The binder here, a nanobody, covers a mixed surface on an AraC effector-binding domain-containing protein from Bacillota. The site includes a helical stretch bearing both aromatic and charged side chains, an adjoining patch of beta strands, and several largely polar loops.

Target sequence: MDYRIVEKDPIRLIAKVEQFLNESIDDSSKVKNEIPGFWERSGKTADFDTLKEHALTEDLYGVCAPISKDRDYFDYGIGMLHDGSQIPAGYQIWEVKPTFWAVFPSIGDSPDCIGETWERIFKEFLPGSNYQMLDDTDFELYPAQKEDDLFCEIWIPVMKKLA

Starting nanobody: EVQLVESGGGLVQPGGSLTLSCAASGFPVEYLNMAWYRQAPGKKRELVAGIYTSGSTRYMDSVKGRFTISRDNAKNSVYLQMNSLRAEDTAVYYCAARLHNTVPKKYWGQGTLVTVSS

A model of the two together, with the target as the first chain:
Amino acid sequence: MDYRIVEKDPIRLIAKVEQFLNESIDDSSKVKNEIPGFWERSGKTADFDTLKEHALTEDLYGVCAPISKDRDYFDYGIGMLHDGSQIPAGYQIWEVKPTFWAVFPSIGDSPDCIGETWERIFKEFLPGSNYQMLDDTDFELYPAQKEDDLFCEIWIPVMKKLA
Amino acid sequence: EVQLVESGGGLVQPGGSLTLSCAASGFPVEYLNMAWYRQAPGKKRELVAGIYTSGSTRYMDSVKGRFTISRDNAKNSVYLQMNSLRAEDTAVYYCAARLHNTVPKKYWGQGTLVTVSS
Repeated sequence: MDYRIVEKDPIRLIAKVEQFLNESIDDSSKVKNEIPGFWERSGKTADFDTLKEHALTEDLYGVCAPISKDRDYFDYGIGMLHDGSQIPAGYQIWEVKPTFWAVFPSIGDSPDCIGETWERIFKEFLPGSNYQMLDDTDFELYPAQKEDDLFCEIWIPVMKKLA
Repeated sequence: EVQLVESGGGLVQPGGSLTLSCAASGFPVEYLNMAWYRQAPGKKRELVAGIYTSGSTRYMDSVKGRFTISRDNAKNSVYLQMNSLRAEDTAVYYCAARLHNTVPKKYWGQGTLVTVSS
């Protein structure tokens, strides 16, 4: 699969952050996925406009923190690049520490392509490359100006495998 | 495609023990968030225990100290050791896997029945 390796300086975001449990279930037909609902609610409110007013660029980030050791939950944020200045109530600064990233284009017209891209990362990239995924923050990057069929990019923190 | 096959269910007396196994294929279990769920007749399916890619574990309150989830990467399997079983533990137990916390799709096994009765 296509990928690139990128070394990044710290990424600072203004973000709306919600906490999600890692157990969205019962029978599969009745449970709405909470993260897509978060995106949908944010699109129906002034959240995107507020983010844009305080952002350096209009690229959107969907940021996923690792699971808390104490509980089966994680933070997920919708954000934009920020310079660290003051922000309105209800938003927070999310700092993503510098690391090496493996970056994967997710190609498609719908969010289903994100899941397909994750399947290929685990099935093709991780077993077949010299990289291992770090248990740290990962994110989706939605460019303000999309090329062709690009839905988003998936950015995972990596390091080279020990020999 | 991730495929999960549970085994180890059966009839056991209160206070007894069982070990459930979940054999995975299609993906290495070390890259999956894995969990055991259970569903009693007429009740909602509930999370029993989870093991994350980090190795961190969690348990529902009623099973803490009695159940232990573990992972064996070499056998590509996840286990649920159930001790001090009670009648209320009677249910169909399901193994489940998720690729990533942001991906809603879960993979489910067919389930294995555990019956705790005198």

All structures and outcomes below come from computation, with no affinities measured. Numbering is sequential along each chain, not by an antibody scheme. Each step makes one or more swaps in the template, meaning the best nanobody so far.

Step 1 is Y107F, in CDR3, where the binder's Tyr107 only grazes target Glu119. Scoring Y107F suggests essentially unchanged binding to the target. The phenylalanine has no lasting partner, so the hydroxyl it lacks was probably contributing little in this design. The template keeps its tyrosine.

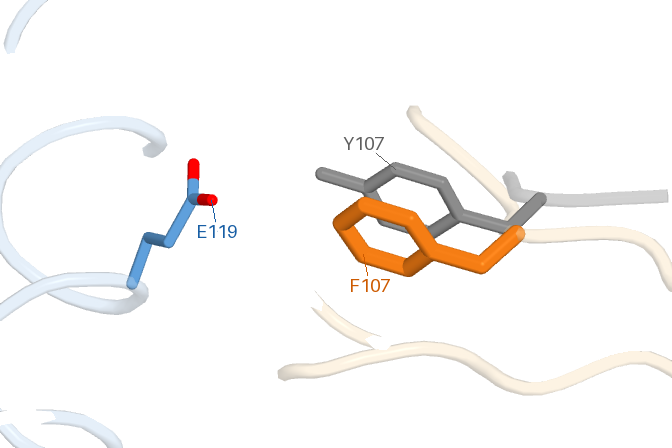
Y107F beside target Glu119, with the old side chain in gray, the new one in orange and the target in blue. Throughout, dashed lines are the polar contacts of just the one model drawn; the description keeps to bonds found in a majority of the models.

Step 2, K106G, removes the CDR3 side chain that rests against target Ile25. Against the template, K106G is predicted to leave binding about where it was. Gly106 makes no steady contact, while the binder's framework Tyr37 picks up target Ser24. Either the lysine contact is worth little or the new one offsets it. The swap is not carried forward.

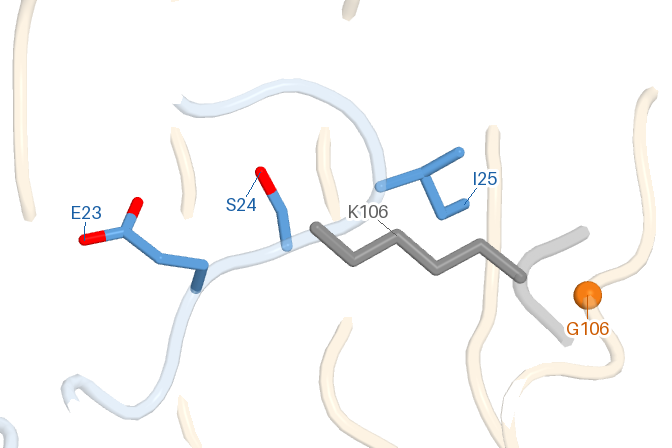
K106G with target Glu23, Ser24 and Ile25.

Step 3 is Y52F, in CDR2, whose tyrosine lies against target loop residues Asn22, Ile67 and Asp72. In summary, predicted binding moves in no real direction. Phe52 retains only the Asn22 contact, which suggests that the other two are not decisive at this stage. The starting design remains the template.

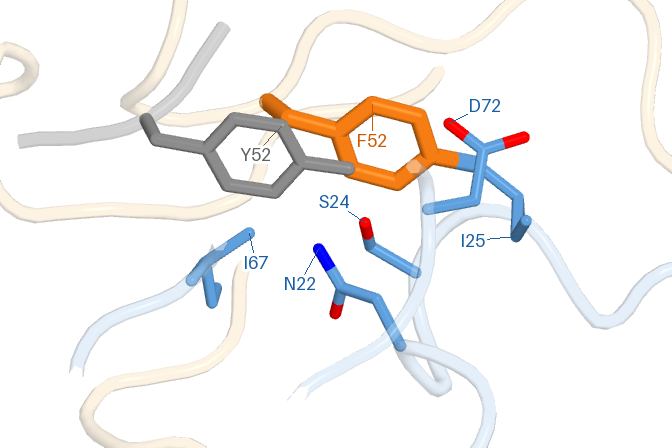
Y52F among target Asn22, Ile67 and Asp72.

Step 4 is N101P. The binder's Asn101, in CDR3, sits against target Ile67 and Phe74. N101P likely makes the nanobody a far tighter binder than the template. Pro101 holds both contacts and adds target Cys64, while in CDR1 Tyr31 gains target Gln132 and Leu32 gains target Phe122. In exchange, the binder's Tyr52 leaves target Asn22, and its Arg58 loses salt bridges to target Glu23 and Asp72.

A plausible reading is that a compact nonpolar ring suits this greasy patch better than an amide, which is costly to strip of water. Proline also restricts the backbone and may hold CDR3 in a useful shape. N101P goes into the template.

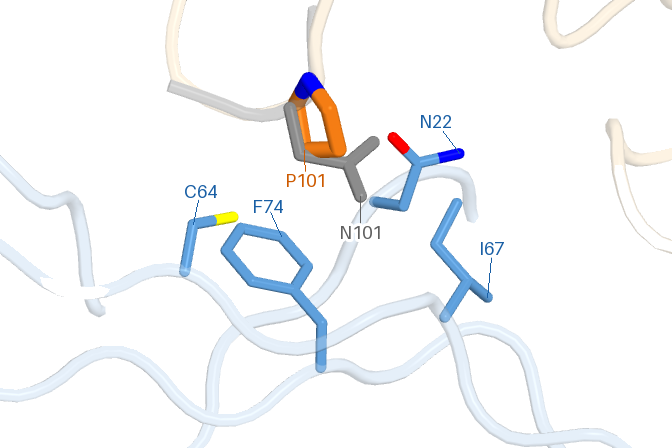
N101P next to target Cys64, Ile67 and Phe74.

Step 5 is N33V+S54P. Asn33, in CDR1, brushes target Asn22 and Ile67, and Ser54, in CDR2, makes a backbone hydrogen bond to target Asp135. What the pair does, basically, is reduce predicted binding. Val33 just reaches Ile67, and Pro54 only skims target Lys69 and Asp135. Elsewhere the binder gains contacts with target Phe122, Glu23 and Asn22, but its Tyr31 leaves target Gln132 and its Tyr52 loses a hydrogen bond to target Asp72. Proline has no backbone NH to donate, which could explain the lost bond to Asp135, though neither swap is tested alone. Both are dropped.

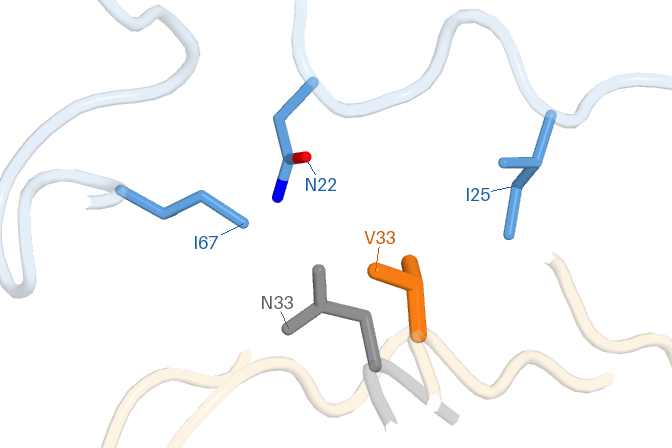
N33V with target Asn22, Ile25 and Ile67.

Step 6, F27D, replaces a CDR1 ring that lies on Phe122 and Lys123 of the target's helical stretch. Scoring F27D suggests much poorer binding. Asp27 hardly reaches either residue, and new polar links from the binder's Tyr37 and Arg58 to the target's Ser24 backbone and Asp72 do not make up the difference. You might expect an acid to pair with the lysine, but no such salt bridge appears. The spot probably needs a broad nonpolar face to cover the target's ring and the hydrocarbon part of that lysine. Phe27 stays.

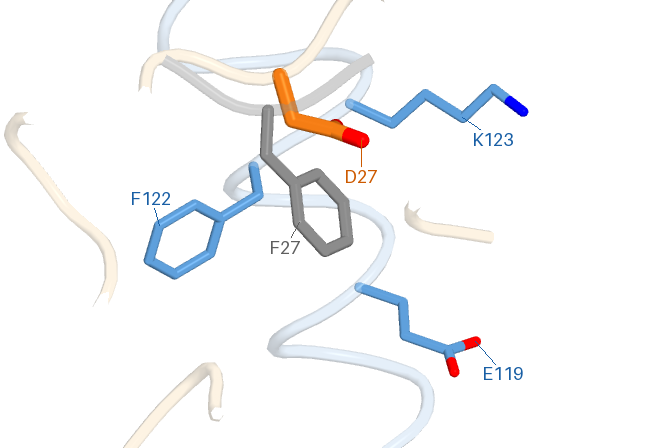
F27D opposite target Glu119, Phe122 and Lys123.

Step 7 is R58Y. In the current template, Arg58 of CDR2 hydrogen-bonds to the backbone of target Ser68, Lys69, Asp70 and Arg71, and leans on the latter two. Against the template, R58Y is predicted to leave the nanobody a poorer binder. Tyr58 has only glancing contact with target Asn22, Glu23 and Asp72. Arginine is long and flexible and offers several hydrogen-bond donors, so it can presumably engage this loop in a way that a stiff ring with one hydroxyl cannot. Arg58 is retained.

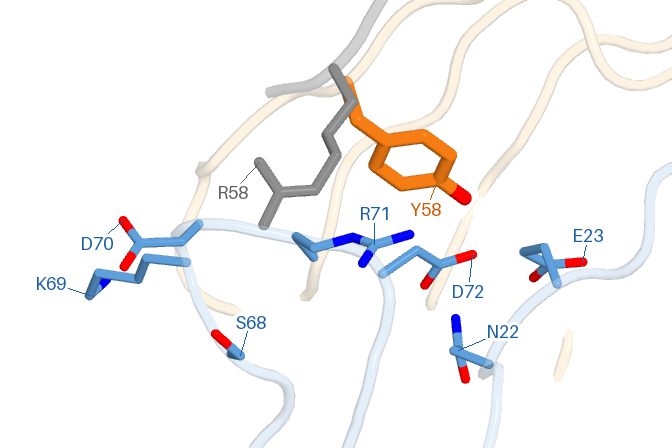
R58Y with target Asn22, Glu23 and the loop from Ser68 to Asp72.

Step 8, N33S, shortens the CDR1 asparagine that lightly touches target Asn22 and Ile67. The short version for N33S and predicted binding: no clear movement. Ser33 is just as loosely engaged, with target Ser24 and Ile25 also in reach. Across the interface, the binder gains contacts with target Lys69 and Phe122 and loses others with Gln132 and Asp135, and these may roughly cancel. The template is unchanged.

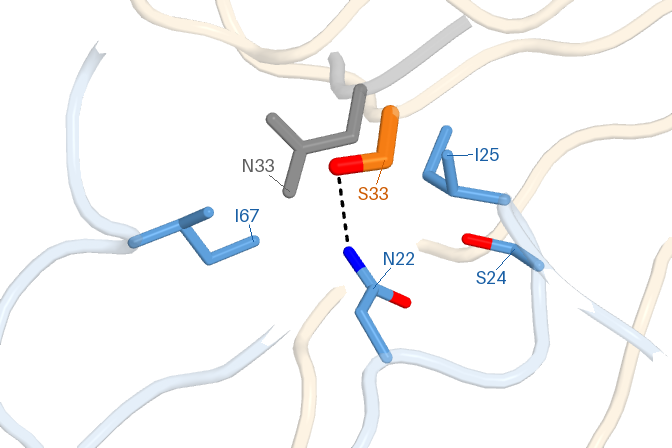
N33S near target Asn22, Ser24, Ile25 and Ile67.

Step 9 is T102R. Thr102, in CDR3, nestles among target Ile35, Cys64 and Tyr76. Relative to the template, T102R likely makes a far looser binder. Arg102 touches target Cys64 and Trp118 and forms salt bridges with Asp138 and Glu140, but the nanobody shifts on the target, and its Tyr31 comes away from target Phe122, Gln132 and Met133. The arginine seems too large for the space threonine fills, and its salt bridges apparently cannot pay for the disturbed packing. The template keeps Thr102.

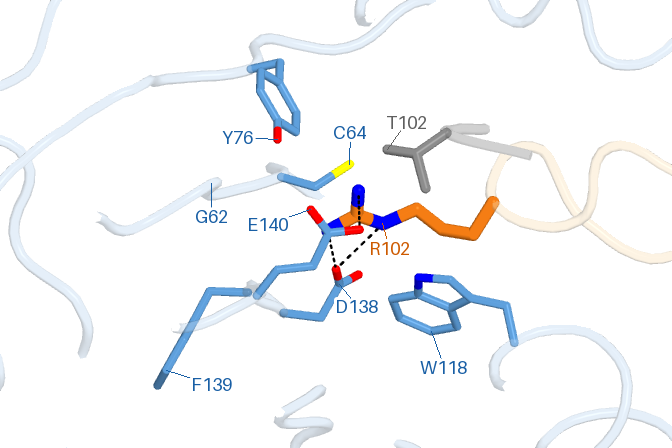
T102R with target Cys64, Tyr76, Trp118, Asp138 and Glu140.

Step 10 is T53N, at a CDR2 threonine that hydrogen-bonds to target Asp135. What T53N does, in the model, is boost binding. Asn53 itself makes only faint contact with Asp135, so the local contacts do not explain the result. Farther off, the binder's Pro28 settles on target Phe122 and its Arg58 regains a salt bridge to target Asp72, so the benefit may be indirect. T53N joins N101P in the template.

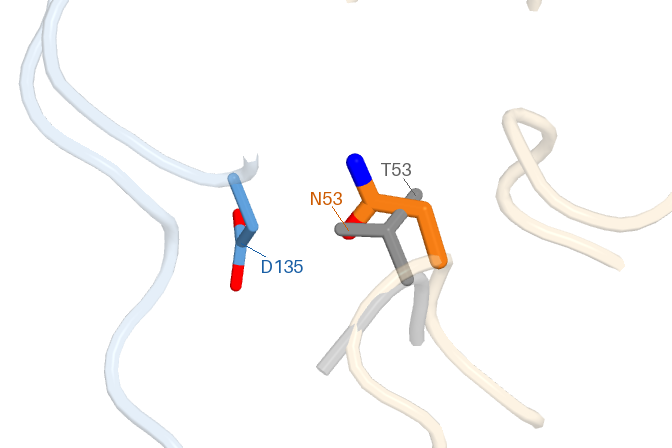
T53N beside target Asp135.

Step 11 is P101L. In this template the binder's Pro101 rests on target Ile67 and Phe74. Scoring P101L suggests poorer binding to the target. Leu101 keeps those partners and adds target Asn22 and Cys64, and the binder's Tyr52 and Arg98 also engage Asn22. However, its Pro28 and Tyr107 lose their packing against target Phe122 and Glu119. Being nonpolar is evidently not enough here, and proline's compactness or its constrained backbone probably matters too. Pro101 stays.

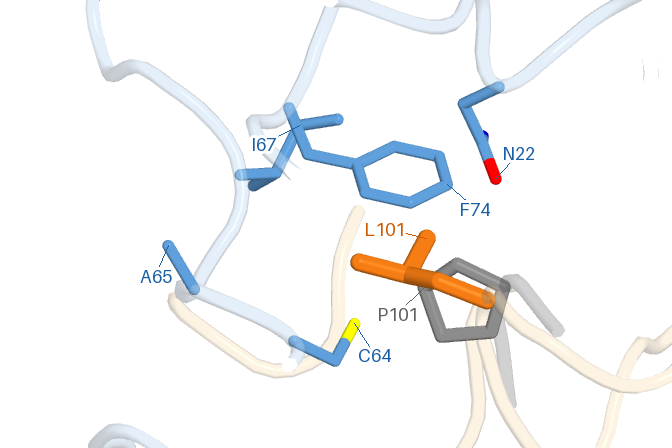
P101L among target Asn22, Cys64, Ile67 and Phe74.

Step 12 is T102R+V103L, in CDR3. Thr102 contacts target Ile35, Cys64 and Tyr76, and Val103 lies against target Gly115 and Trp118. Against the template, the pair is predicted to leave a much poorer binder. Arg102 keeps Ile35 and Tyr76 and forms a salt bridge with target Glu140, while Leu103 has the same partners as valine. Meanwhile the binder's Pro28, Leu99 and Tyr107 lose contacts along the target's helical stretch. Given step 9, arginine is the likelier culprit, and the effect of V103L alone is unknown. Neither swap is kept.

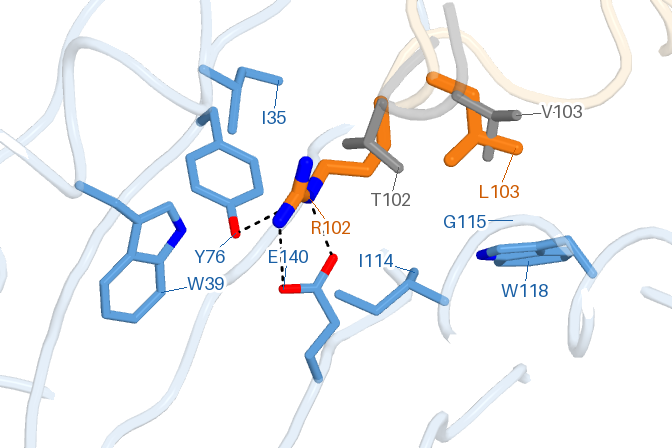
T102R+V103L with target Ile35, Tyr76, Gly115, Trp118 and Glu140.

Step 13, P101F, puts an aromatic ring where the binder's proline meets target Ile67 and Phe74. Summing up P101F, the direction of predicted binding is steeply downward. The modelling cannot place this variant on the target with confidence, so there are no new contacts to interpret. Crowding or a less constrained loop is a reasonable guess, and would fit leucine faring poorly and the larger phenylalanine worse. Proline remains in the template.

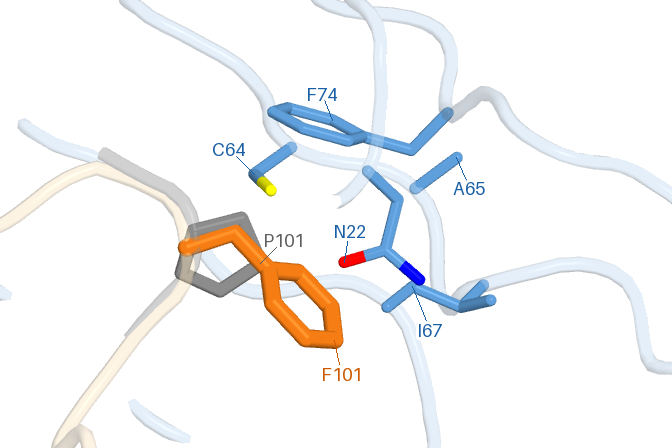
P101F with target Asn22, Cys64, Ile67 and Phe74.

Step 14 is P28L+N33L, both in CDR1. Pro28 lies on target Phe122 and Leu126, while Asn33 is at the fringe of target Asn22 and Ile67. The pair likely makes the nanobody a tighter binder than the template. Leu28 meets target Pro127, and Leu33 now sits against Ile67. The binder's Leu47 and Arg58 also gain target Ile25, and its Asn53 hydrogen-bonds to target Asp135. Leucine at 33 may span a gap that asparagine, serine and valine leave open, but the credit cannot be divided between the swaps. Both enter the template.

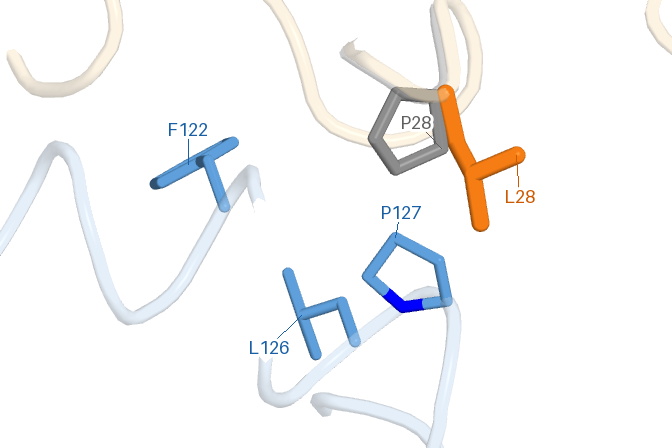
P28L alongside target Phe122, Leu126 and Pro127.

Step 15 is F27Y+L99V. Phe27 of CDR1 covers target Phe122 and Lys123, and Leu99 of CDR3 spans target Trp118, Glu119 and Phe122. What these swaps are expected to do, basically, is reduce binding. Tyr27 keeps both partners, whereas Val99 holds only Phe122. That points to valine's shorter reach, although a cost from the added hydroxyl cannot be excluded. Both are set aside.

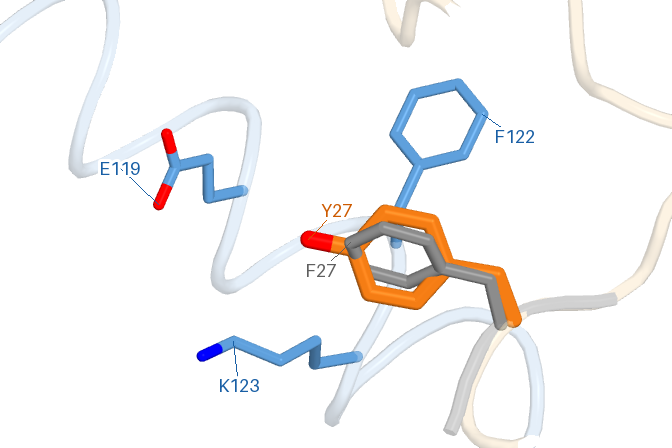
F27Y facing target Glu119, Phe122 and Lys123.

The best design overall is the one from step 14, carrying P28L+N33L+T53N+N101P. It is predicted to bind far better than the start, and its interface is modelled with confidence.

Final sequence: EVQLVESGGGLVQPGGSLTLSCAASGFLVEYLLMAWYRQAPGKKRELVAGIYNSGSTRYMDSVKGRFTISRDNAKNSVYLQMNSLRAEDTAVYYCAARLHPTVPKKYWGQGTLVTVSS

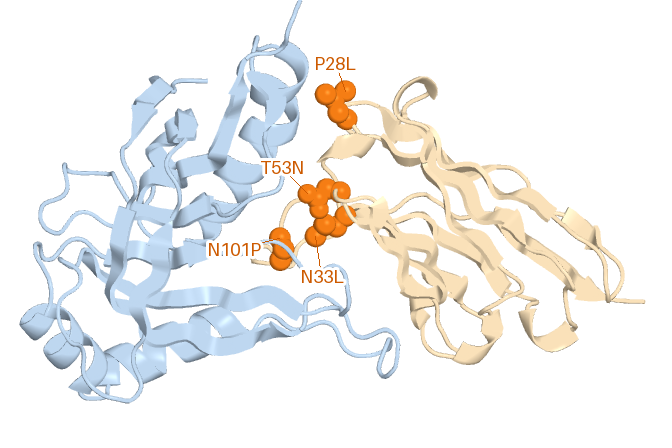
The whole final complex, with the target in pale blue, the binder in pale orange and the side chains that differ from the start as orange spheres.

For this target, the predictions favor a closely fitted, mostly nonpolar center. In the binder's CDR3, that means proline at 101 against target Ile67 and Phe74, and a small residue such as threonine at 102 against target Ile35, Cys64 and Tyr76. The binder's His100, which hydrogen-bonds to target Asp138, is never varied, so its importance is untested. Over the target's helical stretch, the favored binder has a phenylalanine at 27 and leucine at 99, both touching target Phe122. Leucines at binder positions 28 and 33, supported only as a pair, extend the packing to target Pro127 and Ile67.

Toward the target's polar loops, the predictions prefer the binder's Arg58 to tyrosine and its Asn53 to threonine. The hydroxyls of its Tyr52 and Tyr107 and the side chain of its Lys106 look dispensable, at least in the starting design. What to avoid in the binder is an acid at 27, bulky side chains at 101, arginine at 102 even when it finds salt bridges and, less certainly, proline at 54 or a shorter side chain at 99.